Student: How does an antibody grip a surface where oily leucines and a phenylalanine lie among hydroxyl groups and acids? That is the problem posed by this acyl carrier protein from Micromonosporaceae.

The target is: MPTGTADRATVADTVKRLAIAHSKLTISTDGITEAEPLAGPLLDVTSLGLLTVLLKIEEELGVTLPDDLFSAPLPRTVGDLVDLVQRAAR

The starting antibody Fv is: VH: EVQLLESGGGLVQPGGSLRLSCAASGFTFDELVMSWVRQAPGKGLEWVSAINGLRGSTYYADSVKGRFTISRDNSKNTLYLQMNSLRAEDTAVYYCAKVLADDSDNGFWGQGTLVTVSS VL: DIQMTQSPSSLSASVGDRVTITCRASQSIWATLNWYQQKPGKAPKLLIYADNKLQSGVPSRFSGSGSGTDFTLTISSLQPEDFATYYCQQLSVRSSTFGQGTKVEIK

Backbone model:
Amino acid sequence: MPTGTADRATVADTVKRLAIAHSKLTISTDGITEAEPLAGPLLDVTSLGLLTVLLKIEEELGVTLPDDLFSAPLPRTVGDLVDLVQRAAR
Amino acid sequence: EVQLLESGGGLVQPGGSLRLSCAASGFTFDELVMSWVRQAPGKGLEWVSAINGLRGSTYYADSVKGRFTISRDNSKNTLYLQMNSLRAEDTAVYYCAKVLADDSDNGFWGQGTLVTVSS
Amino acid sequence: DIQMTQSPSSLSASVGDRVTITCRASQSIWATLNWYQQKPGKAPKLLIYADNKLQSGVPSRFSGSGSGTDFTLTISSLQPEDFATYYCQQLSVRSSTFGQGTKVEIK
């Protein structure tokens, strides 16, 4: 059962795990920081990948992200995505 | 390979009901957003409804809200559209489509099923 | 709601012509944009996904470009089998919106 949807640490861990898995890496979440680019040398979360990762975040955290999510500025880093999900999940 | 097959279309009177089915194969149904798109004769494509993820959150175009219900049975890899209180303007070919897949599986459509709402 | 405005609504062209179709979103789209070809009596066929990626089996004369609000489908040298109606589609987590379509006719 999903818990702690407003807890930043839980959201950050979930975002990192799913971004790492999407990029087909085997590193731990400690291997990246919130400054890491989503679509960069390490992570490969492009625009289509971002939509897939967001769907998985919604499912894993047990939240329904708001309809106006797509009016927000595009997240560029892991931290941007964590901020977006945390605000959207409240 | 991804395959989508719609069924359940037919002729129905205004105010009637109809249930469409879309049998899916060749992908993991549980994690995907699936949708219905319709095309009235001689007209363009119109998105109708979508269902996403394992939670099964549902979304509808304003033109069908309150009358149509999208659902799915993940154990049968089947998407459904329950259409109630049908109107003449609902006459269309109805397609099911696979959305928000990874790059290799995006944008697949079935062949469509015709719904005709007429007195 | 994001609205997709496609132009032109129709065009006449000859075999060998370069054809350009545009699609404009009412606001910047975070989602991907797809391009479809539809011939009478057939389901739409995906040509371009993720703005500019060519679907498997689609000839290289088709290309997609643009981002944000303005997107373009280009057919570099029109062939007889390319006379069809073309649609853009924005794809998001919760919805999809199509352009009105562009009919490409023989001149």
């Amino acid at each position: 059962m999903p818990t702690g949807t407003a807890d930043r640490a839980t959201v950050a861990d979930t975002v990192k795990r799913l971004a790492i898995a999407h990029s087909k890496l085997t590193i731990s979440t400690d291997g990246i920081t919130e400054a890491e680019p989503l679509a960069g040398p390490l992570l490969d979360v492009t625009s289509l990948g971002l939509l897939t990762v967001l769907l998985k975040i919604e499912e894993e955290l047990g939240v329904t992200l708001p309809d106006d999510l797509f009016s927000a500025p595009l997240p560029r880093t892991v931290g941007d995505l964590v901020d977006l999900v945390q605000r959207a999940a409240r | 390979e991804v395959q989508l097959l719609e069924s359940g279309g037919g002729l129905v009177q205004p105010g009637g009901s109809l249930r469409l089915s879309c049998a899916a194969s060749g992908f993991t149904f549980d994690e995907l957003v699936m949708s219905w798109v319709r095309q009235a004769p001689g007209k363009g494509l119109e998105w109708v409804s979508a269902i996403n993820g394992l939670r099964g959150s549902t979304y509808y175009a304003d033109s069908v809200k309150g009358r149509f219900t999208i659902s799915r049975d993940n154990s049968k890899n089947t998407l459904y559209l329950q259409m109630n209180s049908l109107r003449a303007e609902d006459t269309a070919v109805y397609y099911c489509a696979k959305v928000l897949a990874d790059d290799s599986d995006n944008g697949f459509w079935g062949q469509g099923t015709l719904v005709t709402v007429s007195s | 709601d994001i609205q997709m405005t496609q132009s032109p609504s129709s065009l006449s062209a000859s075999v060998g012509d370069r054809v350009t179709i545009t699609c404009r979103a009412s606001q910047s789209i975070w989602a991907t944009l797809n391009w479809y070809q539809q011939k009478p009596g057939k389901a739409p066929k995906l040509l371009i996904y993720a703005d500019n990626k060519l679907q498997s089996g689609v000839p290289s004369r088709f290309s997609g470009s643009g981002s944000g609000t303005d997107f373009t489908l280009t057919i570099s040298s029109l062939q007889p089998e390319d006379f069809a109606t073309y649609y853009c589609q924005q794809l998001s987590v919760r919805s999809s919106t199509f352009g009105q379509g562009t009919k490409v006719e023989i001149k």

Tutor: It has to cover nonpolar side chains without stranding polar ones. With each chain numbered sequentially, light W30 starts against a patch including target L54, F70 and L74, heavy L100 rests on target L51, and light R94 forms salt bridges with target E58 and D67. Every structure and effect here comes from a computed assessment of the interface, not from measurement.

Student: What comes of light A31L in CDR-L1 with light V93L in CDR-L3?

Tutor: Computed binding goes up, making this design the incumbent, the one later edits build on. Light 31 trades a faint contact with target L51 for packing on F70. Light 93 keeps target L51 and F70 while reaching L54, L55 and L65, and light W30 gains a hydrogen bond to the target F70 backbone. Longer side chains probably cover the oily surface better, though neither edit is isolated.

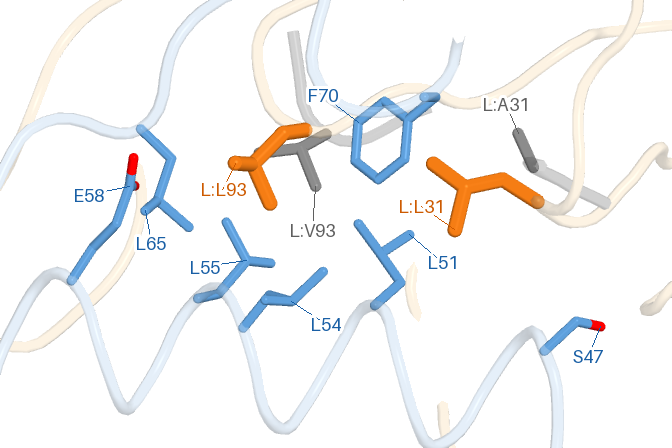
Light V93L and A31L near target L51, L54, L55, L65 and F70, with old side chains gray, new ones orange and target residues blue. Only one of the repeated predictions is pictured each time, with dashes for its possible hydrogen bonds; only those that persist from model to model count as bonds in the text.

Student: And light D51E, in CDR-L2?

Tutor: The predicted effect is strongly positive, and this becomes the incumbent. The aspartate has no lasting contact, whereas glutamate hydrogen-bonds to target S47, as light T32 now does too. The charge is unchanged, so the extra methylene presumably supplies the reach.

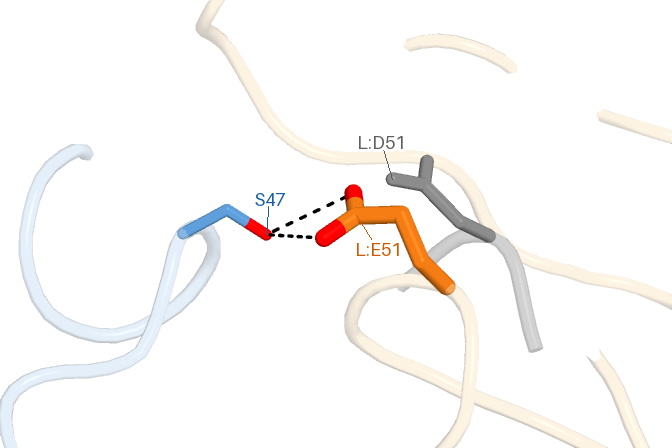
Light D51E beside target S47.

Student: How about heavy A101S in CDR-H3 with light A50S in CDR-L2?

Tutor: Computed binding holds about level, so the incumbent stays. Light S50 turns glancing contacts into hydrogen bonds with target T46, S47 and the L48 backbone, while heavy 101 remains peripheral. The new bonds may only repay the cost of taking polar groups out of water.

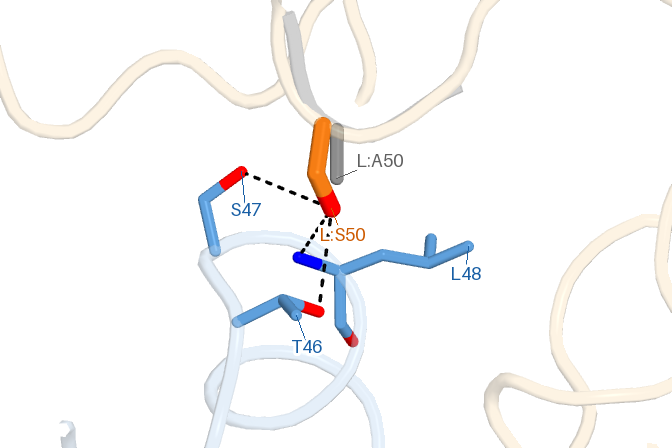
Light A50S with target T46, S47 and L48.

Student: What about light A50T, together with heavy D103S in CDR-H3?

Tutor: That design is a poorer predicted binder. Threonine presses on target S47 and L48, but light T32 and E51 lose their hydrogen bonds to S47, and T32 comes off L48. Heavy 103 gives up a faint contact with target K24. The branched threonine may crowd its neighbors, although either edit could contribute.

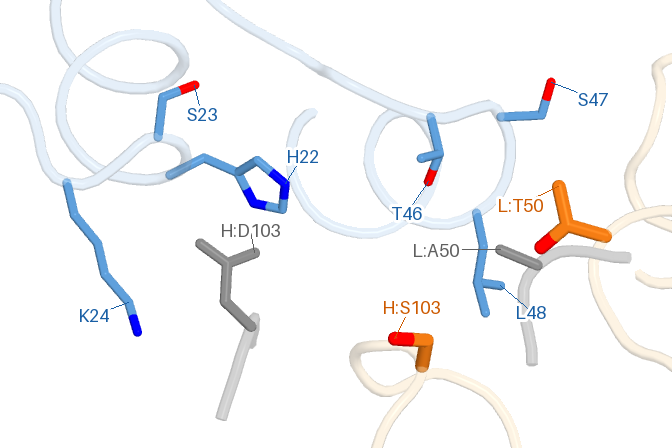
Light A50T and heavy D103S with target K24, T46, S47 and L48.

Student: Suppose light W30F in CDR-L1 is paired with light S92W in CDR-L3.

Tutor: Computed binding goes down. Light W30 lies against target L50, L54, L69, F70, L74 and P75 and hydrogen-bonds to the F70 and A72 backbones; phenylalanine retains only L74. Light 92 meanwhile moves from target F70 to D67. Lost nonpolar coverage is a plausible cause, but the blame cannot be divided.

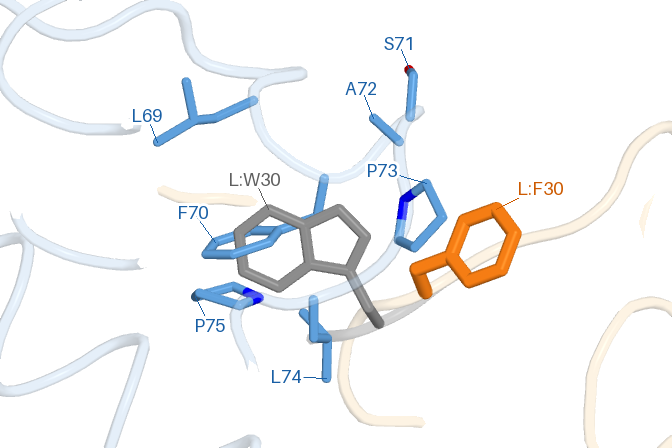
Light W30F beside the target stretch from L69 to P75.

Student: What do heavy G56N in CDR-H2 and heavy N106I in CDR-H3 do?

Tutor: The predicted effect is roughly neutral, and neither is kept. Isoleucine settles against target L48, which asparagine only grazed, and heavy 56 loses a marginal contact with target E59. The added packing brings no evident net benefit.

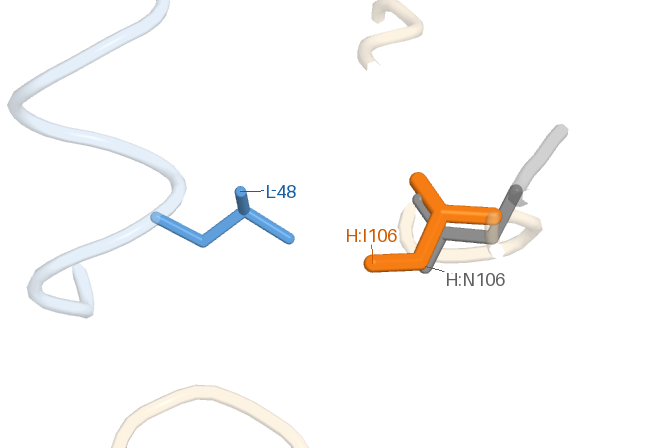
Heavy N106I next to target L48.

Student: And heavy L100F with light L91F, in the two CDR3 loops?

Tutor: This is expected to be a weaker binder. Heavy 100 leaves target L48 and L51 for L55, while light 91, formerly skimming L51, meets L48. Light T32 and E51 lose their bonds to target S47, and heavy R55 loses its backbone bond to target E59. The rings suit an oily surface chemically, but their bulk may displace polar partners.

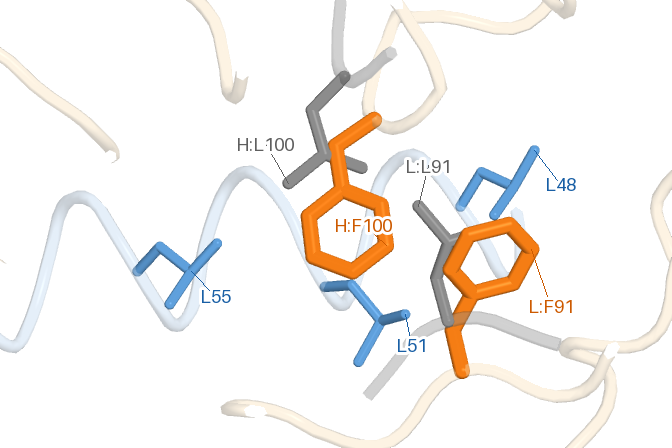
Heavy L100F and light L91F with target L48, L51 and L55.

Student: What happens with heavy R55G and G56K in CDR-H2?

Tutor: Computed binding hardly moves, and the incumbent stands. Glycine gives up the arginine's packing and hydrogen bonds at target E59, lysine finds no stable partner, and heavy L100 slips off target L51. These contacts with E59 therefore seem dispensable.

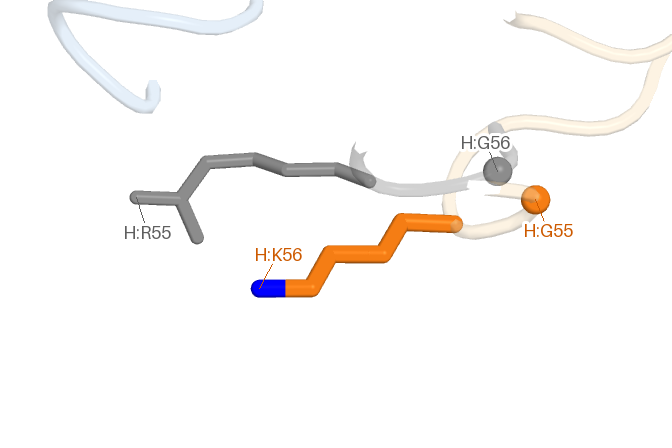
Heavy R55G and G56K, with the old binder laid onto the new pose and no target residue near enough to draw.

Student: How does heavy N52R in CDR-H2 fare alongside heavy D103L?

Tutor: It is about as good a predicted binder as the incumbent, which remains. Arginine goes beyond the asparagine's slight contacts to lie on target L55 and form a salt bridge with E58, and light K53 meets target T46. However, heavy R55 loses its backbone bond to target E59, and heavy 103 no longer brushes K24. Gains and losses may cancel.

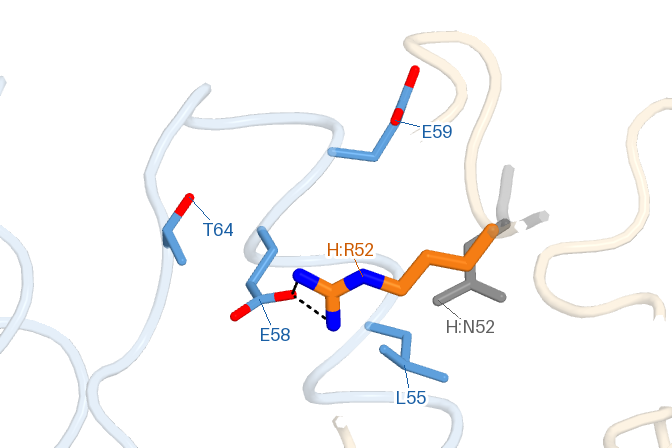
Heavy N52R with target L55, E58, E59 and T64.

Student: What of heavy D102E in CDR-H3 with light L93Y?

Tutor: The predicted effect is negative. Heavy 102 swaps a faint contact with target K24 for a salt bridge to K56. Tyrosine keeps target L55 and F70 and hydrogen-bonds to E58, but abandons L51, L54 and L65. New polar links apparently do not make up for the leucine's fit, though the edits are not separated.

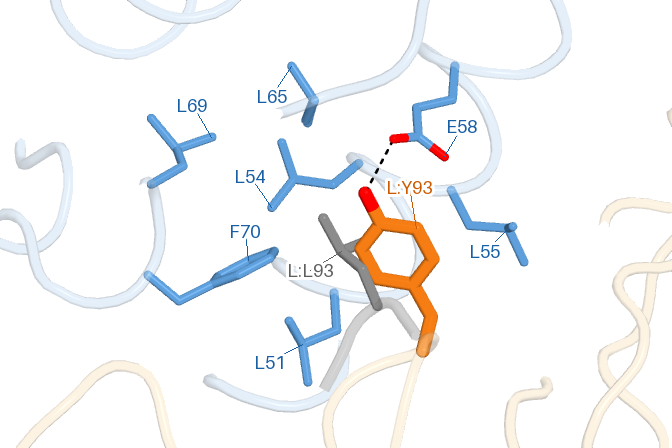
Light L93Y among target L51, L54, L55, E58, L65 and F70.

Student: And light S92D with light L93V?

Tutor: Computed binding drops. Valine holds target L51 and L55 but falls short of L54, L65 and F70, and aspartate loses the serine's packing on F70. Both the shorter side chain and a charge beside nonpolar surface could hurt.

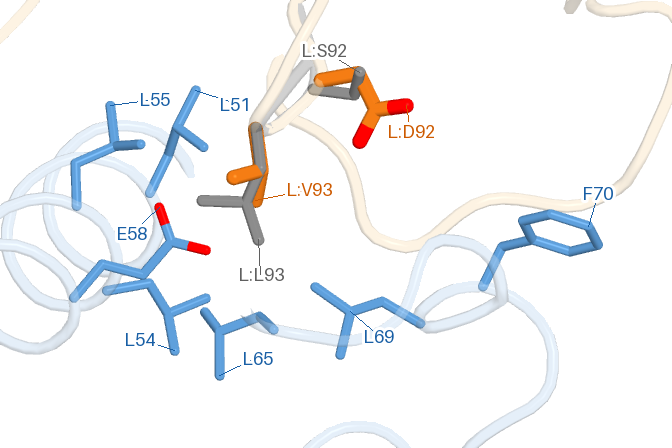
Light L93V and S92D with target L51, L54, L55, L65 and F70.

Student: What does heavy L100I do alone?

Tutor: Predicted binding is essentially unchanged, so leucine stays. It rests on target L48 and L51, whereas isoleucine merely grazes L48, suggesting that this packing is not decisive.

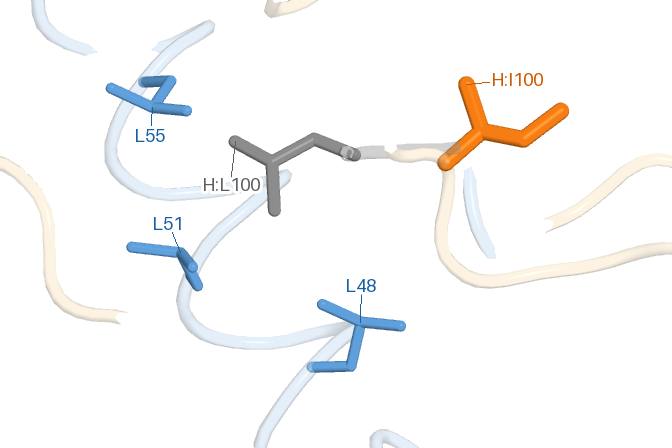
Heavy L100I near target L48, L51 and L55.

Student: What if heavy A101S comes with light L91P?

Tutor: The design is expected to be a weaker binder. Both positions touch the target only lightly before and after, yet light T32 and E51 lose their bonds to target S47, and T32 leaves L48. Since heavy A101S also appears in a neutral design, proline reshaping CDR-L3 is the likelier cause.

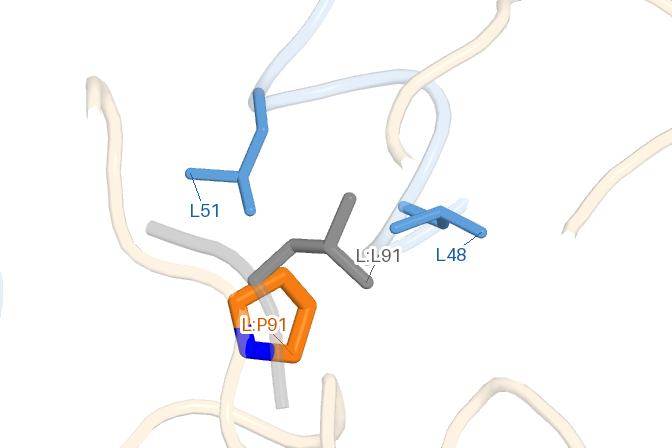
Light L91P with target L48 and L51.

Student: How about light W30M by itself?

Tutor: The predicted effect is close to neutral, and the incumbent keeps its tryptophan. Methionine holds none of the ring's contacts steadily, while heavy D102 gains a salt bridge to target K24 and light R94 leans on target D67. The contacts do not readily explain why so large a loss is tolerated, which cautions against blaming light W30F alone for the earlier decline.

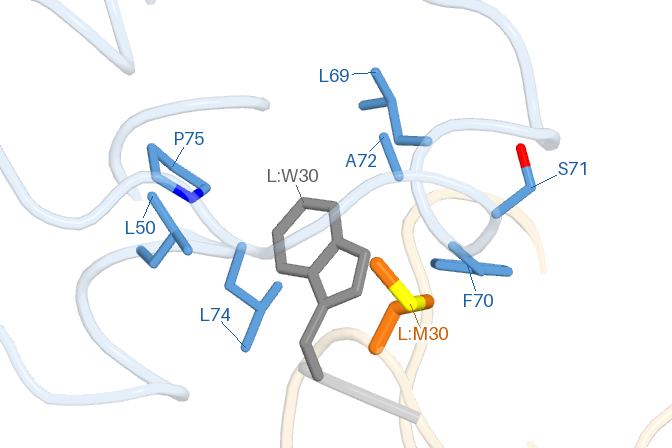
Light W30M with target L50, L69, F70, A72, L74 and P75.

Student: And heavy Y59S in CDR-H2?

Tutor: Computed binding stays about the same, and the edit is not carried forward. Tyrosine only brushes target E58, and serine has no regular partner. Light W30 also loses its bond to the target A72 backbone, seemingly at little cost.

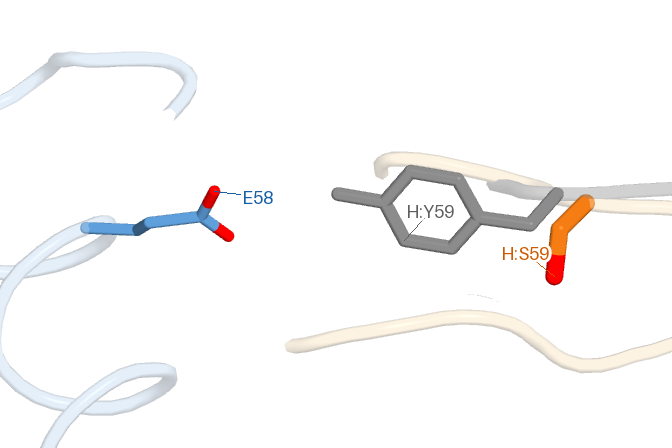
Heavy Y59S near target E58.

Student: What follows from light I29M and light L31A in CDR-L1?

Tutor: This is a better predicted binder and becomes the incumbent. Methionine reaches target F70, where isoleucine had no stable contact, while alanine gives up F70 and just skims S47 and L51. Light T32 gains packing on target L51 and light R94 on F70, though light W30 leaves L50. The loop may fit better when position 29 covers F70, but the credit belongs to the pair.

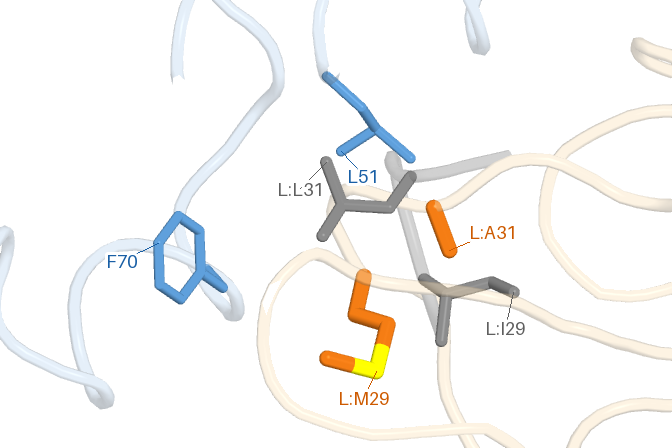
Light L31A and I29M with target L51 and F70.

Student: Which design comes out best overall?

Tutor: That last incumbent, a far better predicted binder than the start, with a confidently modelled interface. It carries light I29M, D51E and V93L, with light 31 back at alanine.

Its sequence is: VH: EVQLLESGGGLVQPGGSLRLSCAASGFTFDELVMSWVRQAPGKGLEWVSAINGLRGSTYYADSVKGRFTISRDNSKNTLYLQMNSLRAEDTAVYYCAKVLADDSDNGFWGQGTLVTVSS VL: DIQMTQSPSSLSASVGDRVTITCRASQSMWATLNWYQQKPGKAPKLLIYAENKLQSGVPSRFSGSGSGTDFTLTISSLQPEDFATYYCQQLSLRSSTFGQGTKVEIK

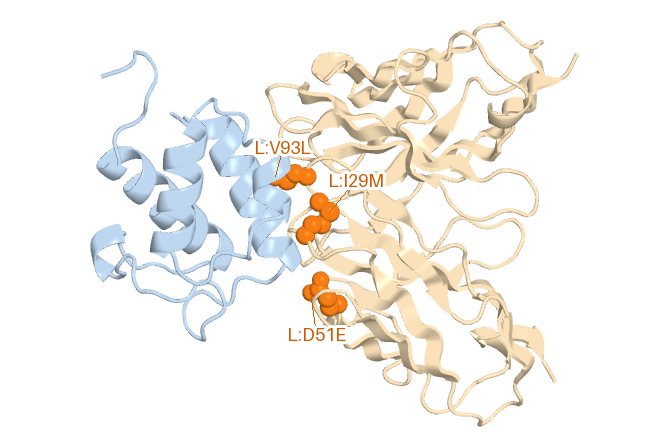
The whole final complex, with the target pale blue, the binder pale orange and side chains that differ from the start as orange spheres.

Student: So what does this target want from a binder?

Tutor: The predictions favor fitted nonpolar coverage from the light chain: leucine at 93 against target L51, L54, L55 and F70, and methionine at 29, paired with a small residue at 31, against F70. They also favor glutamate at light 51, long enough to join light T32 in hydrogen-bonding to target S47. Light W30 covers a broad patch, although methionine is tolerated there, and light R94 pairs with target E58 and D67 but is never varied.

Edits confined to the heavy chain make little predicted difference, even when they add packing or a salt bridge. Judging from paired edits, the predictions disfavor valine or tyrosine at light 93, phenylalanine at light 30 combined with tryptophan at 92, and changes that accompany loss of the bonds to target S47, such as threonine at light 50 or phenylalanine or proline at light 91.